User: The target is a Nif11 domain-containing protein from Burkholderiales.

Target sequence: MSQAVTAFRKFANDNPEVQRELIQITEAAQGFDLTALTALAQRENFNISVQELEAFMAEMADNDELSDFELEMVAAGTPIVCGNTGL

Starting nanobody, numbered sequentially along the chain: QVQLVESGGGSVQAGGSLRLSCAASGYTDSIIAMAWFRQAPGKGDERVAVILPGSGRTNYADSVKGRFTISQDNAKNTVYLQMNSLKPEDTALYYCASLSLGGHYLLYSNWGQGTQVTVSS

A model of the two together, with the target as the first chain:
């Protein structure tokens, strides 16, 4: 995991307003829009590429250092494959 | 790719318990998280519980905290939802879904057909 991703994670985990914005982005996209997430990080002066964030997300299942907030982010997604909401 | 099959639903009186199972098959190496969702009549989908298979970390909706427990058996590629102290408002179609990375998007992209849970007063 890159130093930039590590720094952004700490920042987000310490900032409830940022946490709320990240949750809103995830809910609006019905998933993790990595471009929108990196744009937020860059606005806060964290130089994170989409590729760095993709690498972190790919390793997330094995990461036992995830915070409770980060786990909530994983939970905020909805199943987009159900797209027309007809179960 | 990934196939998910739910089982364990049924009818129960309020206060009762049920245990749901979700068996995953196919290319399961790409799964980052497994989740249980439910859809009640006239309501949208509600995320109930999430588990990350690698670390075992879990998260629950406030409406089920303390009553429902998500767990896994990695040897069987199966997740479970233990539902205790069931209420009529828990009546819904319960389905599991898997979170996987696709392109620049991380989505719950695979889901099962669901198993019905009915709780009568």
């Amino acid at each position: 995991m890159s130093q930039a991703v590590t720094a952004f994670r700490k920042f987000a985990n310490d900032n409830p307003e940022v946490q709320r914005e990240l949750i809103q982005i995830t809910e609006a996209a019905q998933g993790f829009d990595l471009t929108a997430l990196t744009a937020l990080a860059q606005r806060e002066n964290f130089n994170i590429s989409v590729q760095e964030l993709e690498a972190f997300m790919a390793e997330m299942a094995d990461n036992d250092e995830l915070s409770d907030f980060e786990l909530e982010m994983v939970a905020a997604g909805t199943p987009i494959v159900c797209g027309n909401t007809g179960l | 790719q990934v196939q998910l099959v739910e089982s364990g639903g049924g009818s129960v009186q309020a206060g009762g318990s049920l245990r749901l199972s979700c068996a995953a098959s196919g290319y399961t190496d790409s799964i980052i998280a497994m989740a249980w969702f439910r859809q009640a009549p006239g309501k949208g989908d509600e995320r109930v519980a999430v588990i990350l298979p690698g670390s075992g970390r879990t998260n629950y909706a406030d409406s089920v905290k303390g009553r429902f427990t998500i767990s896994q058996d990695n040897a069987k590629n199966t997740v479970y939802l233990q539902m205790n102290s069931l209420k009529p408002e828990d009546t819904a179609l319960y389905y599991c879904a898997s979170l996987s990375l696709g392109g620049h998007y991380l989505l719950y992209s695979n889901w099962g057909q669901g198993t019905q849970v009915t709780v009568s007063s």

Expert: Nothing here is measured: all structures and effects on binding are a model's predictions.

User: Does the first candidate, with binder edits L99M and L107S in CDR3, favour or disfavour binding?

Expert: It is predicted to favour binding and becomes the best design so far. The flexible M99 rests against target V74, which L99 only grazed. S107 gives up leucine's contact with target I80, while binder Y105 gains contact with target F32 and a hydrogen bond to the backbone of Q30. A smaller neighbour may let Y105 settle, but the edits cannot be credited separately.

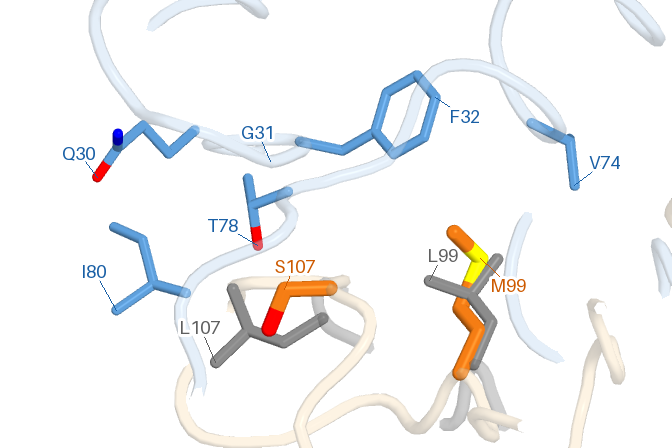
L107S and L99M near target Q30, G31, V74 and I80, with old side chains gray, new ones orange and target residues blue. Dashes in these pictures mark polar contacts in a single prediction; only those that persist from model to model count as bonds in the text.

User: After I32F in CDR1, G54K in CDR2, and Y105N and S107G in CDR3, does binding go down?

Expert: Yes, predicted binding goes down, and the candidate has no reliable placement on the target. Before, binder I32 touched target M60, binder G54 made a backbone hydrogen bond with A61, and Y105 lay along target A29 to D33. Any of these could be disturbed.

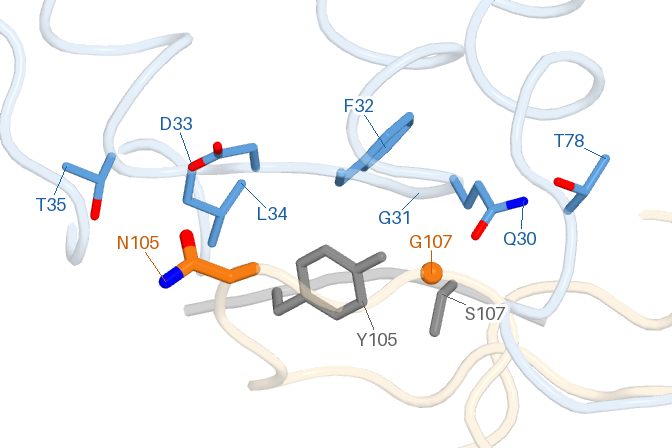
Y105N and S107G with target Q30 to T35.

User: With Y105Q alone, does the binder hold the target more or less avidly?

Expert: Far less avidly, the model suggests, with no dependable pose. Y105 covers target A29, G31, F32 and D33 and hydrogen-bonds to the backbone of A29 and Q30. Glutamine can also form hydrogen bonds, so the broad aromatic ring is probably what is missed.

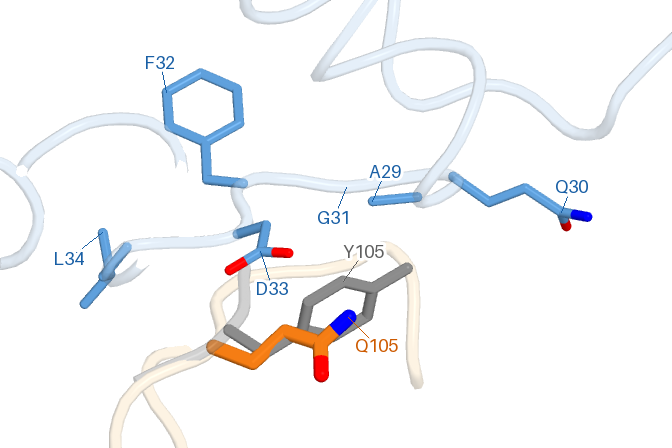
Y105Q with target A29 to L34.

User: Can you tell me whether P53I in CDR2 with Y108K in CDR3 improves or worsens binding?

Expert: The pair is predicted to worsen it, leaving the pose uncertain. Binder P53 only skimmed target A61, while Y108 hydrogen-bonded to the backbone of V74. Losing proline could loosen CDR2, or lysine could sit badly by that nonpolar patch.

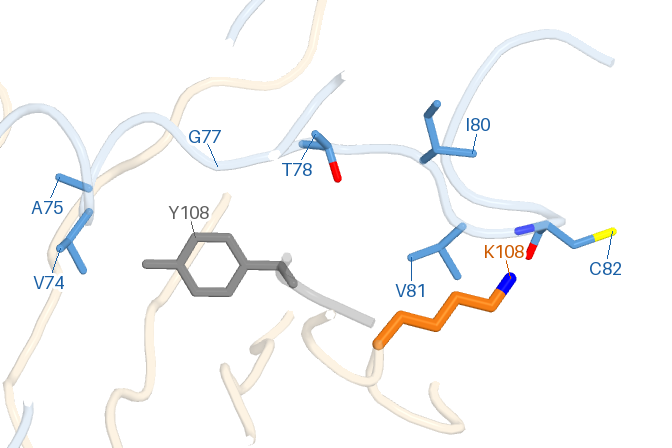
Y108K, laid onto the earlier design's pose, with target V74, A75, G77 and T78.

User: Is the L101R candidate, edited in CDR3, predicted to bind more strongly?

Expert: Yes, it is predicted to bind more strongly, and the edit is kept. L101 leaned on target E54, whereas R101 reaches A58 on the same helix, touching it and hydrogen-bonding to its backbone. Binder G103 now bonds to E54 and binder I32 meets A61, though M99 leaves V74. Arginine's reach and hydrogen-bonding tip probably suit this acidic stretch.

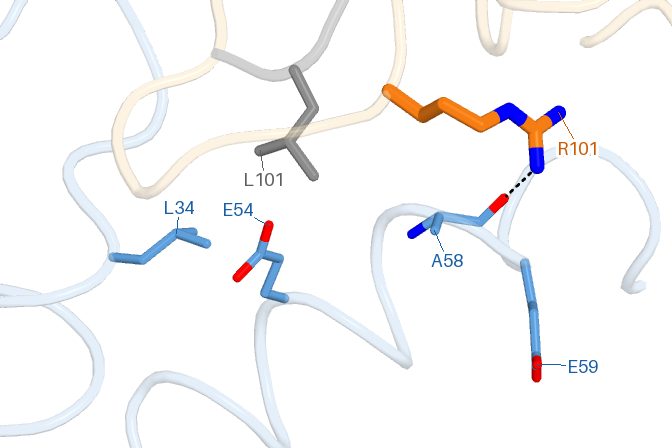
L101R with target E54, A58 and E59.

User: Is L106V, also in CDR3, worth pursuing for binding?

Expert: Not for binding, which is predicted to stay level, so L106 stays. Valine keeps the backbone hydrogen bond with target F32 and the contact with M57, but no longer nestles against F32 and L34. The backbone pairing may matter more here than side-chain length.

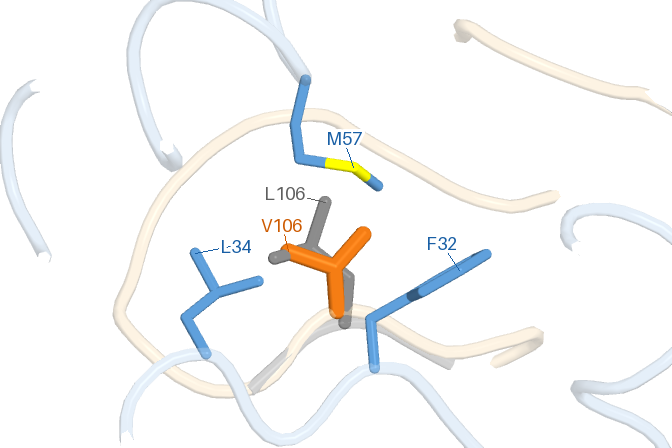
L106V with target F32, L34 and M57.

User: Comment on whether V50I in CDR2, with R101I, G103N and H104W in CDR3, favours or disfavours binding.

Expert: The set strongly disfavours predicted binding, and no convincing pose emerges. Binder V50 touched target A75, while R101, G103 and H104 hydrogen-bonded to target A58, E54 and L34 respectively. Isoleucine cannot make arginine's side-chain bond, and the added bulk may crowd CDR3, but no single edit can be blamed.

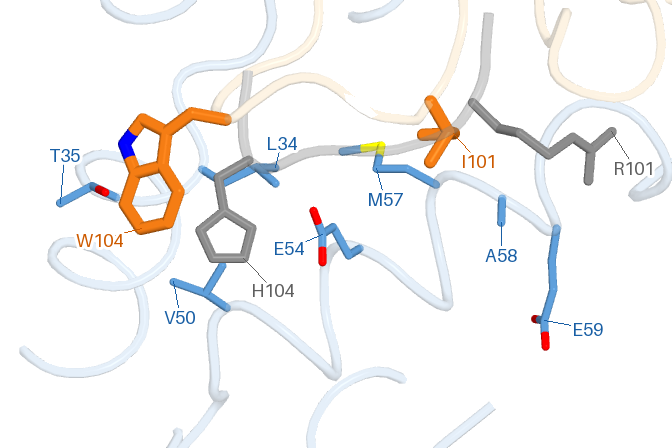
H104W and R101I with target L34, V50, E54 and A58.

User: With just G54K and Y105N, does binding drop?

Expert: Yes, it drops sharply in the prediction, and the binder cannot be placed reliably. Asparagine removes the ring lying along target A29 to D33, echoing Y105Q. Lysine may also disturb binder G54's backbone bond with target A61, though its share is unknown.

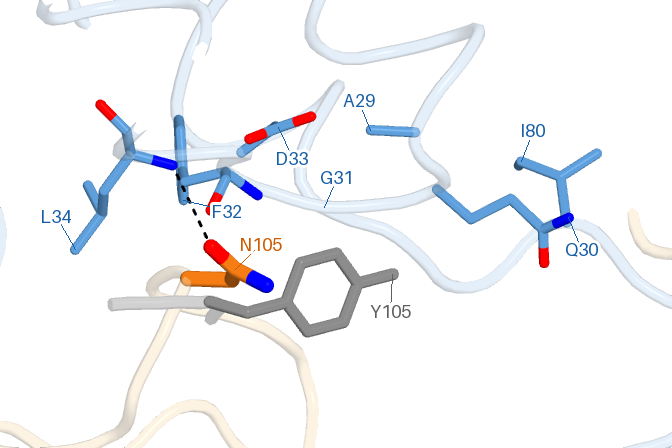
Y105N with target A29 to L34.

User: After R57Q and N59V in CDR2, plus L106V and Y108F in CDR3, is binding more or less avid?

Expert: More avid, by prediction, making this the best design so far. Binder Q57 loses arginine's salt bridge with target D68 and its bond to D64, but keeps the backbone bond to L66 and lies against E65, L66 and L71. V59 offers L71 a nonpolar partner, and V106 still pairs with target F32. Without the hydroxyl, F108 drops the bond to V74 and shifts from G77 and P79 to T78.

Elsewhere, binder R47 bonds to T78 and L52 meets L66, while binder G54 and S55 release A61. Better nonpolar packing may outweigh the lost polar links. Only L106V has been tried alone, and it looked neutral.

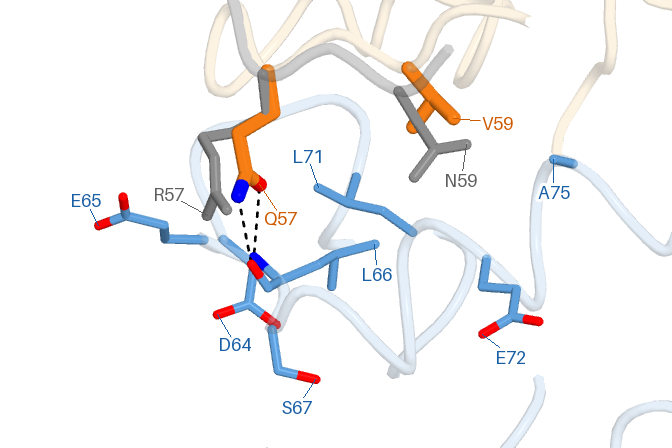
R57Q and N59V with target D64, E65, L66 and L71.

User: Does Y105I improve or worsen binding?

Expert: It worsens modelled binding. Isoleucine still touches target G31 and D33, but loses A29, F32 and the hydrogen bonds to the target backbone. Binder I32, G103 and H104 also lose contacts. As neither glutamine nor isoleucine substitutes, the site seems to want tyrosine's combination of ring and hydroxyl.

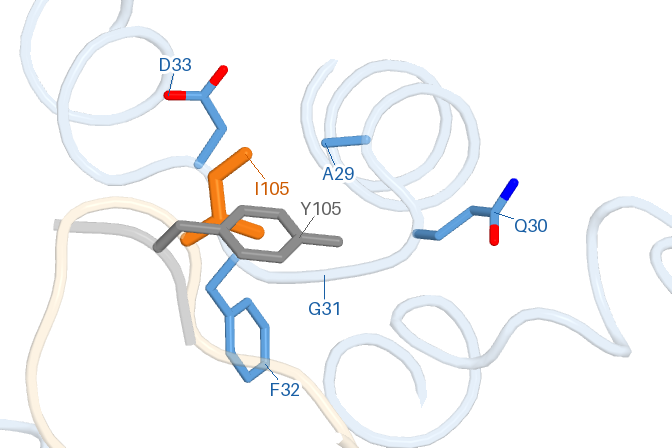
Y105I with target A29 to D33.

User: Is a candidate with S55V in CDR2 and G102I, G103H and F108L in CDR3 predicted to bind more strongly?

Expert: No, it is predicted to bind much more weakly, without a trustworthy pose. Binder S55 skirted target N63 to E65, G102 and G103 sat by E54, and F108 touched T78. Glycines allow tight turns, so replacing both may distort CDR3, though the other edits could contribute.

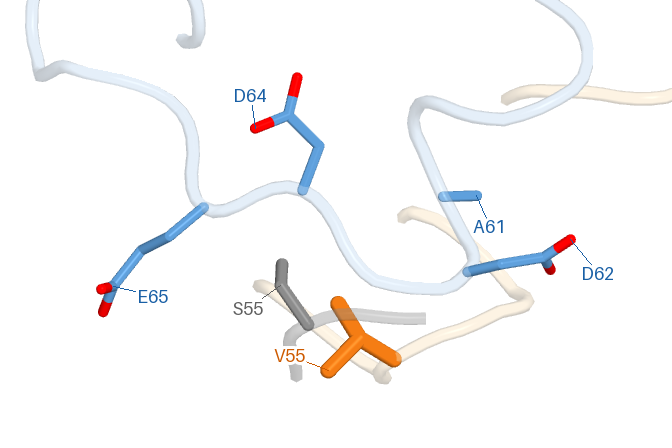
S55V with target A61, D62, D64 and E65.

User: Is binder V50I worth pursuing on its own?

Expert: Yes, it is expected to bind better and is carried forward. Valine at this CDR2 position only brushed target V74, while isoleucine sits against both V74 and A75. The extra carbon probably fills a gap beside this nonpolar helix face. Its earlier appearance in a poor combination said little about its own effect.

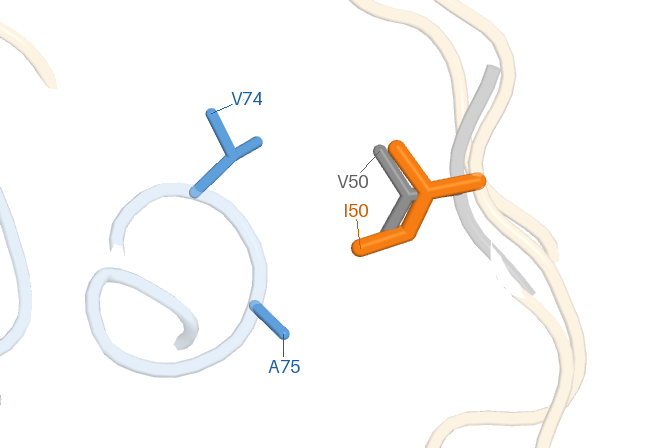
V50I with target V74 and A75.

User: Does G102D in CDR3 favour or disfavour binding?

Expert: It does neither in the prediction and is not kept. G102 grazed target E54, and aspartate finds no lasting partner. Binder R101 moves from A58 to E54, and H104 replaces G103 in bonding to E54, so the exchanges seem to cancel.

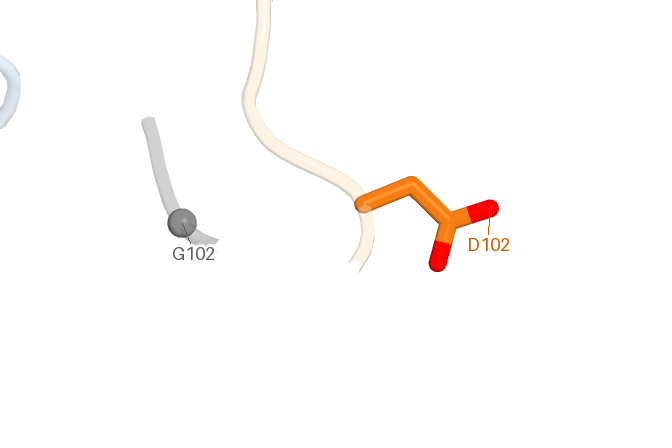
G102D, with the old binder laid onto the new pose and no target residue close enough to draw.

User: After I50V and T58D in CDR2, is binding going down?

Expert: Yes, computed binding goes down. Back at valine, binder position 50 loses its snug fit with target V74 and A75. Binder position 58 only skims L71 with either residue. Undoing V50I is the likely cause, although the new charge may add to it.

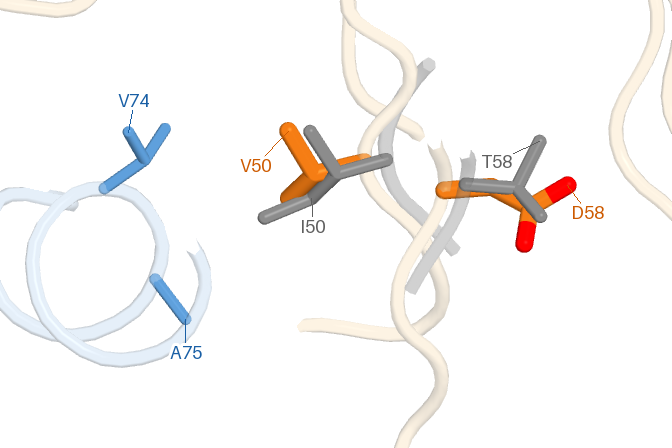
I50V and T58D with target V74 and A75.

User: With S109L in CDR3, does the binder hold on more or less avidly?

Expert: Apparently neither: predicted binding is about the same, so S109 stays. Neither residue touches the target consistently. Binder R101 gains a salt bridge with target E54 and S107 a bond to Q30, but contacts are lost at A58 and L71, and G103 lets go of E54.

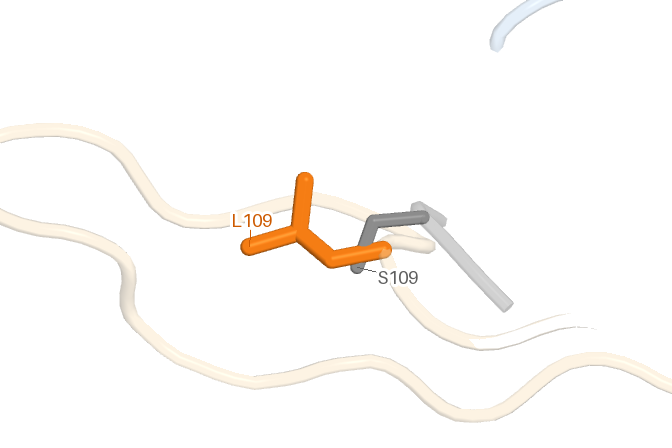
S109L, with no target residue close enough to draw.

User: Can you tell me whether F108V improves or worsens binding?

Expert: The model says it worsens it. F108 spans target V74 and T78, whereas valine reaches only T78. Binder F37 also loses T78, despite new contacts from binder R47 and L52. Valine is probably too small to cover this patch.

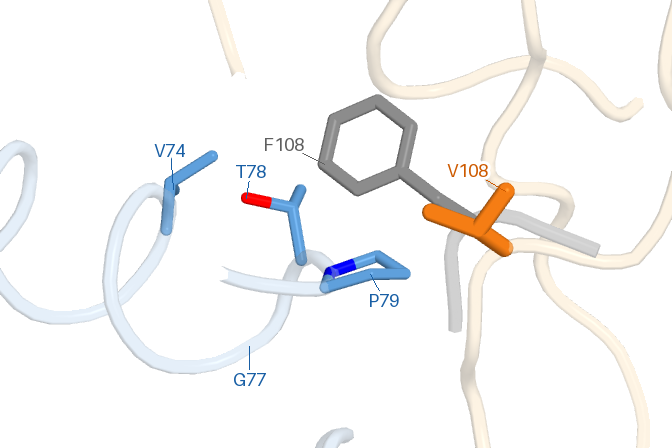
F108V with target V74, G77, T78 and P79.

User: Is the G102E candidate predicted to bind more strongly?

Expert: No, its predicted binding is comparable, and G102 remains. Like aspartate, glutamate makes no stable target contact. Binder R101 and H104 again take up target E54 as G103 releases it. The position seems to tolerate acids without profiting from them.

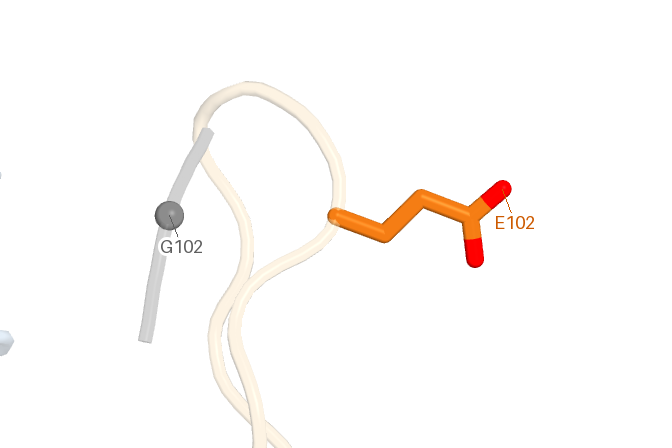
G102E, with the old binder laid onto the new pose and no target residue near enough to show.

User: Is I31Y in CDR1, with V59L in CDR2 and H104F and V106L in CDR3, worth pursuing?

Expert: No, it is predicted to bind far worse. Binder position 31 still only grazes target A61, L59 still meets L71, and L106 keeps target F32 and M57. F104 retains the backbone bond with L34 and contact with target V50, adding Q51 and E54. R101 even gains a salt bridge with D62. These contacts do not explain the decline.

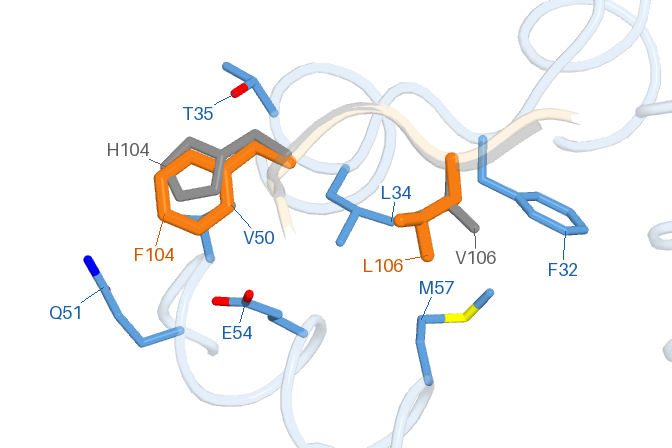
H104F and V106L with target F32, L34, V50, Q51, E54 and M57.

User: Comment on whether I50E, G54A and V59L in CDR2, with R101Q in CDR3, favour or disfavour binding.

Expert: Together they heavily disfavour predicted binding. Binder E50 still lies against target V74 and A75, but putting a charge on that nonpolar surface is probably costly. L59 loosens the hold on L71, and binder A54 moves against D62 and N63. Q101 touches target M57 and A58 but lacks arginine's charge. The individual effects remain unresolved.

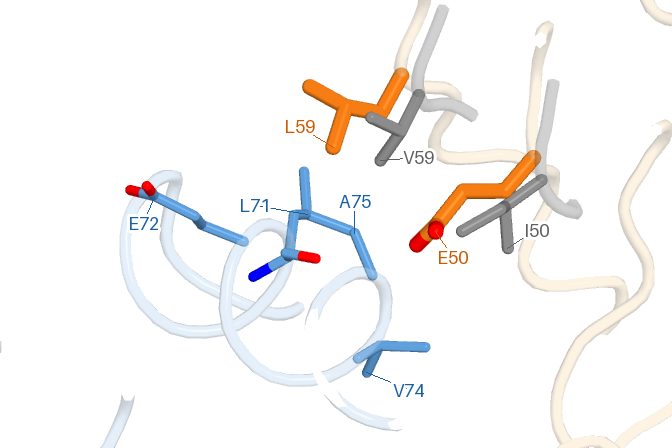
I50E and V59L with target L71, E72, V74 and A75.

User: Which design is best overall?

Expert: The candidate that added V50I alone. It carries V50I, R57Q, N59V, L99M, L101R, L106V, L107S and Y108F, and is predicted to bind far better than the start, with a confidently modelled interface.

Final sequence: QVQLVESGGGSVQAGGSLRLSCAASGYTDSIIAMAWFRQAPGKGDERVAIILPGSGQTVYADSVKGRFTISQDNAKNTVYLQMNSLKPEDTALYYCASMSRGGHYVSFSNWGQGTQVTVSS

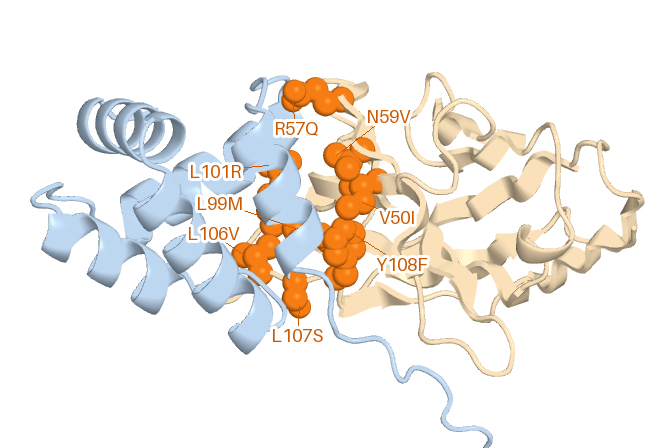
The whole final complex, with the target pale blue, the binder pale orange and side chains that differ from the start as orange spheres.

User: What does this target want from a binder?

Expert: The predictions favour CDR3 lying along target A29 to L34. Binder Y105 supplies a ring and hydrogen bonds there, while H104 and V106 pair backbone to backbone with target L34 and F32. Position 106 accepts valine or leucine. Beside target E54 and A58, the long, basic R101 is preferred to leucine, with G103 bonding to E54.

Along target L66 to T78, the predictions favour well-fitted nonpolar side chains: binder I50 on V74 and A75, L52 and V59 on L71, and the aromatic F108 across V74 and T78. Binder Q57 and framework R47 add hydrogen bonds, and framework F37 and W111 cover T78 and P79. Q57, V59, M99 and S107 are supported only as parts of combinations.

The predictions argue against replacing Y105 or shrinking positions 50 and 108. Less certainly, they discourage charges at those two positions and bulk at G103. Acids at binder position 102 and leucine at 109 find no steady partner and offer no predicted gain.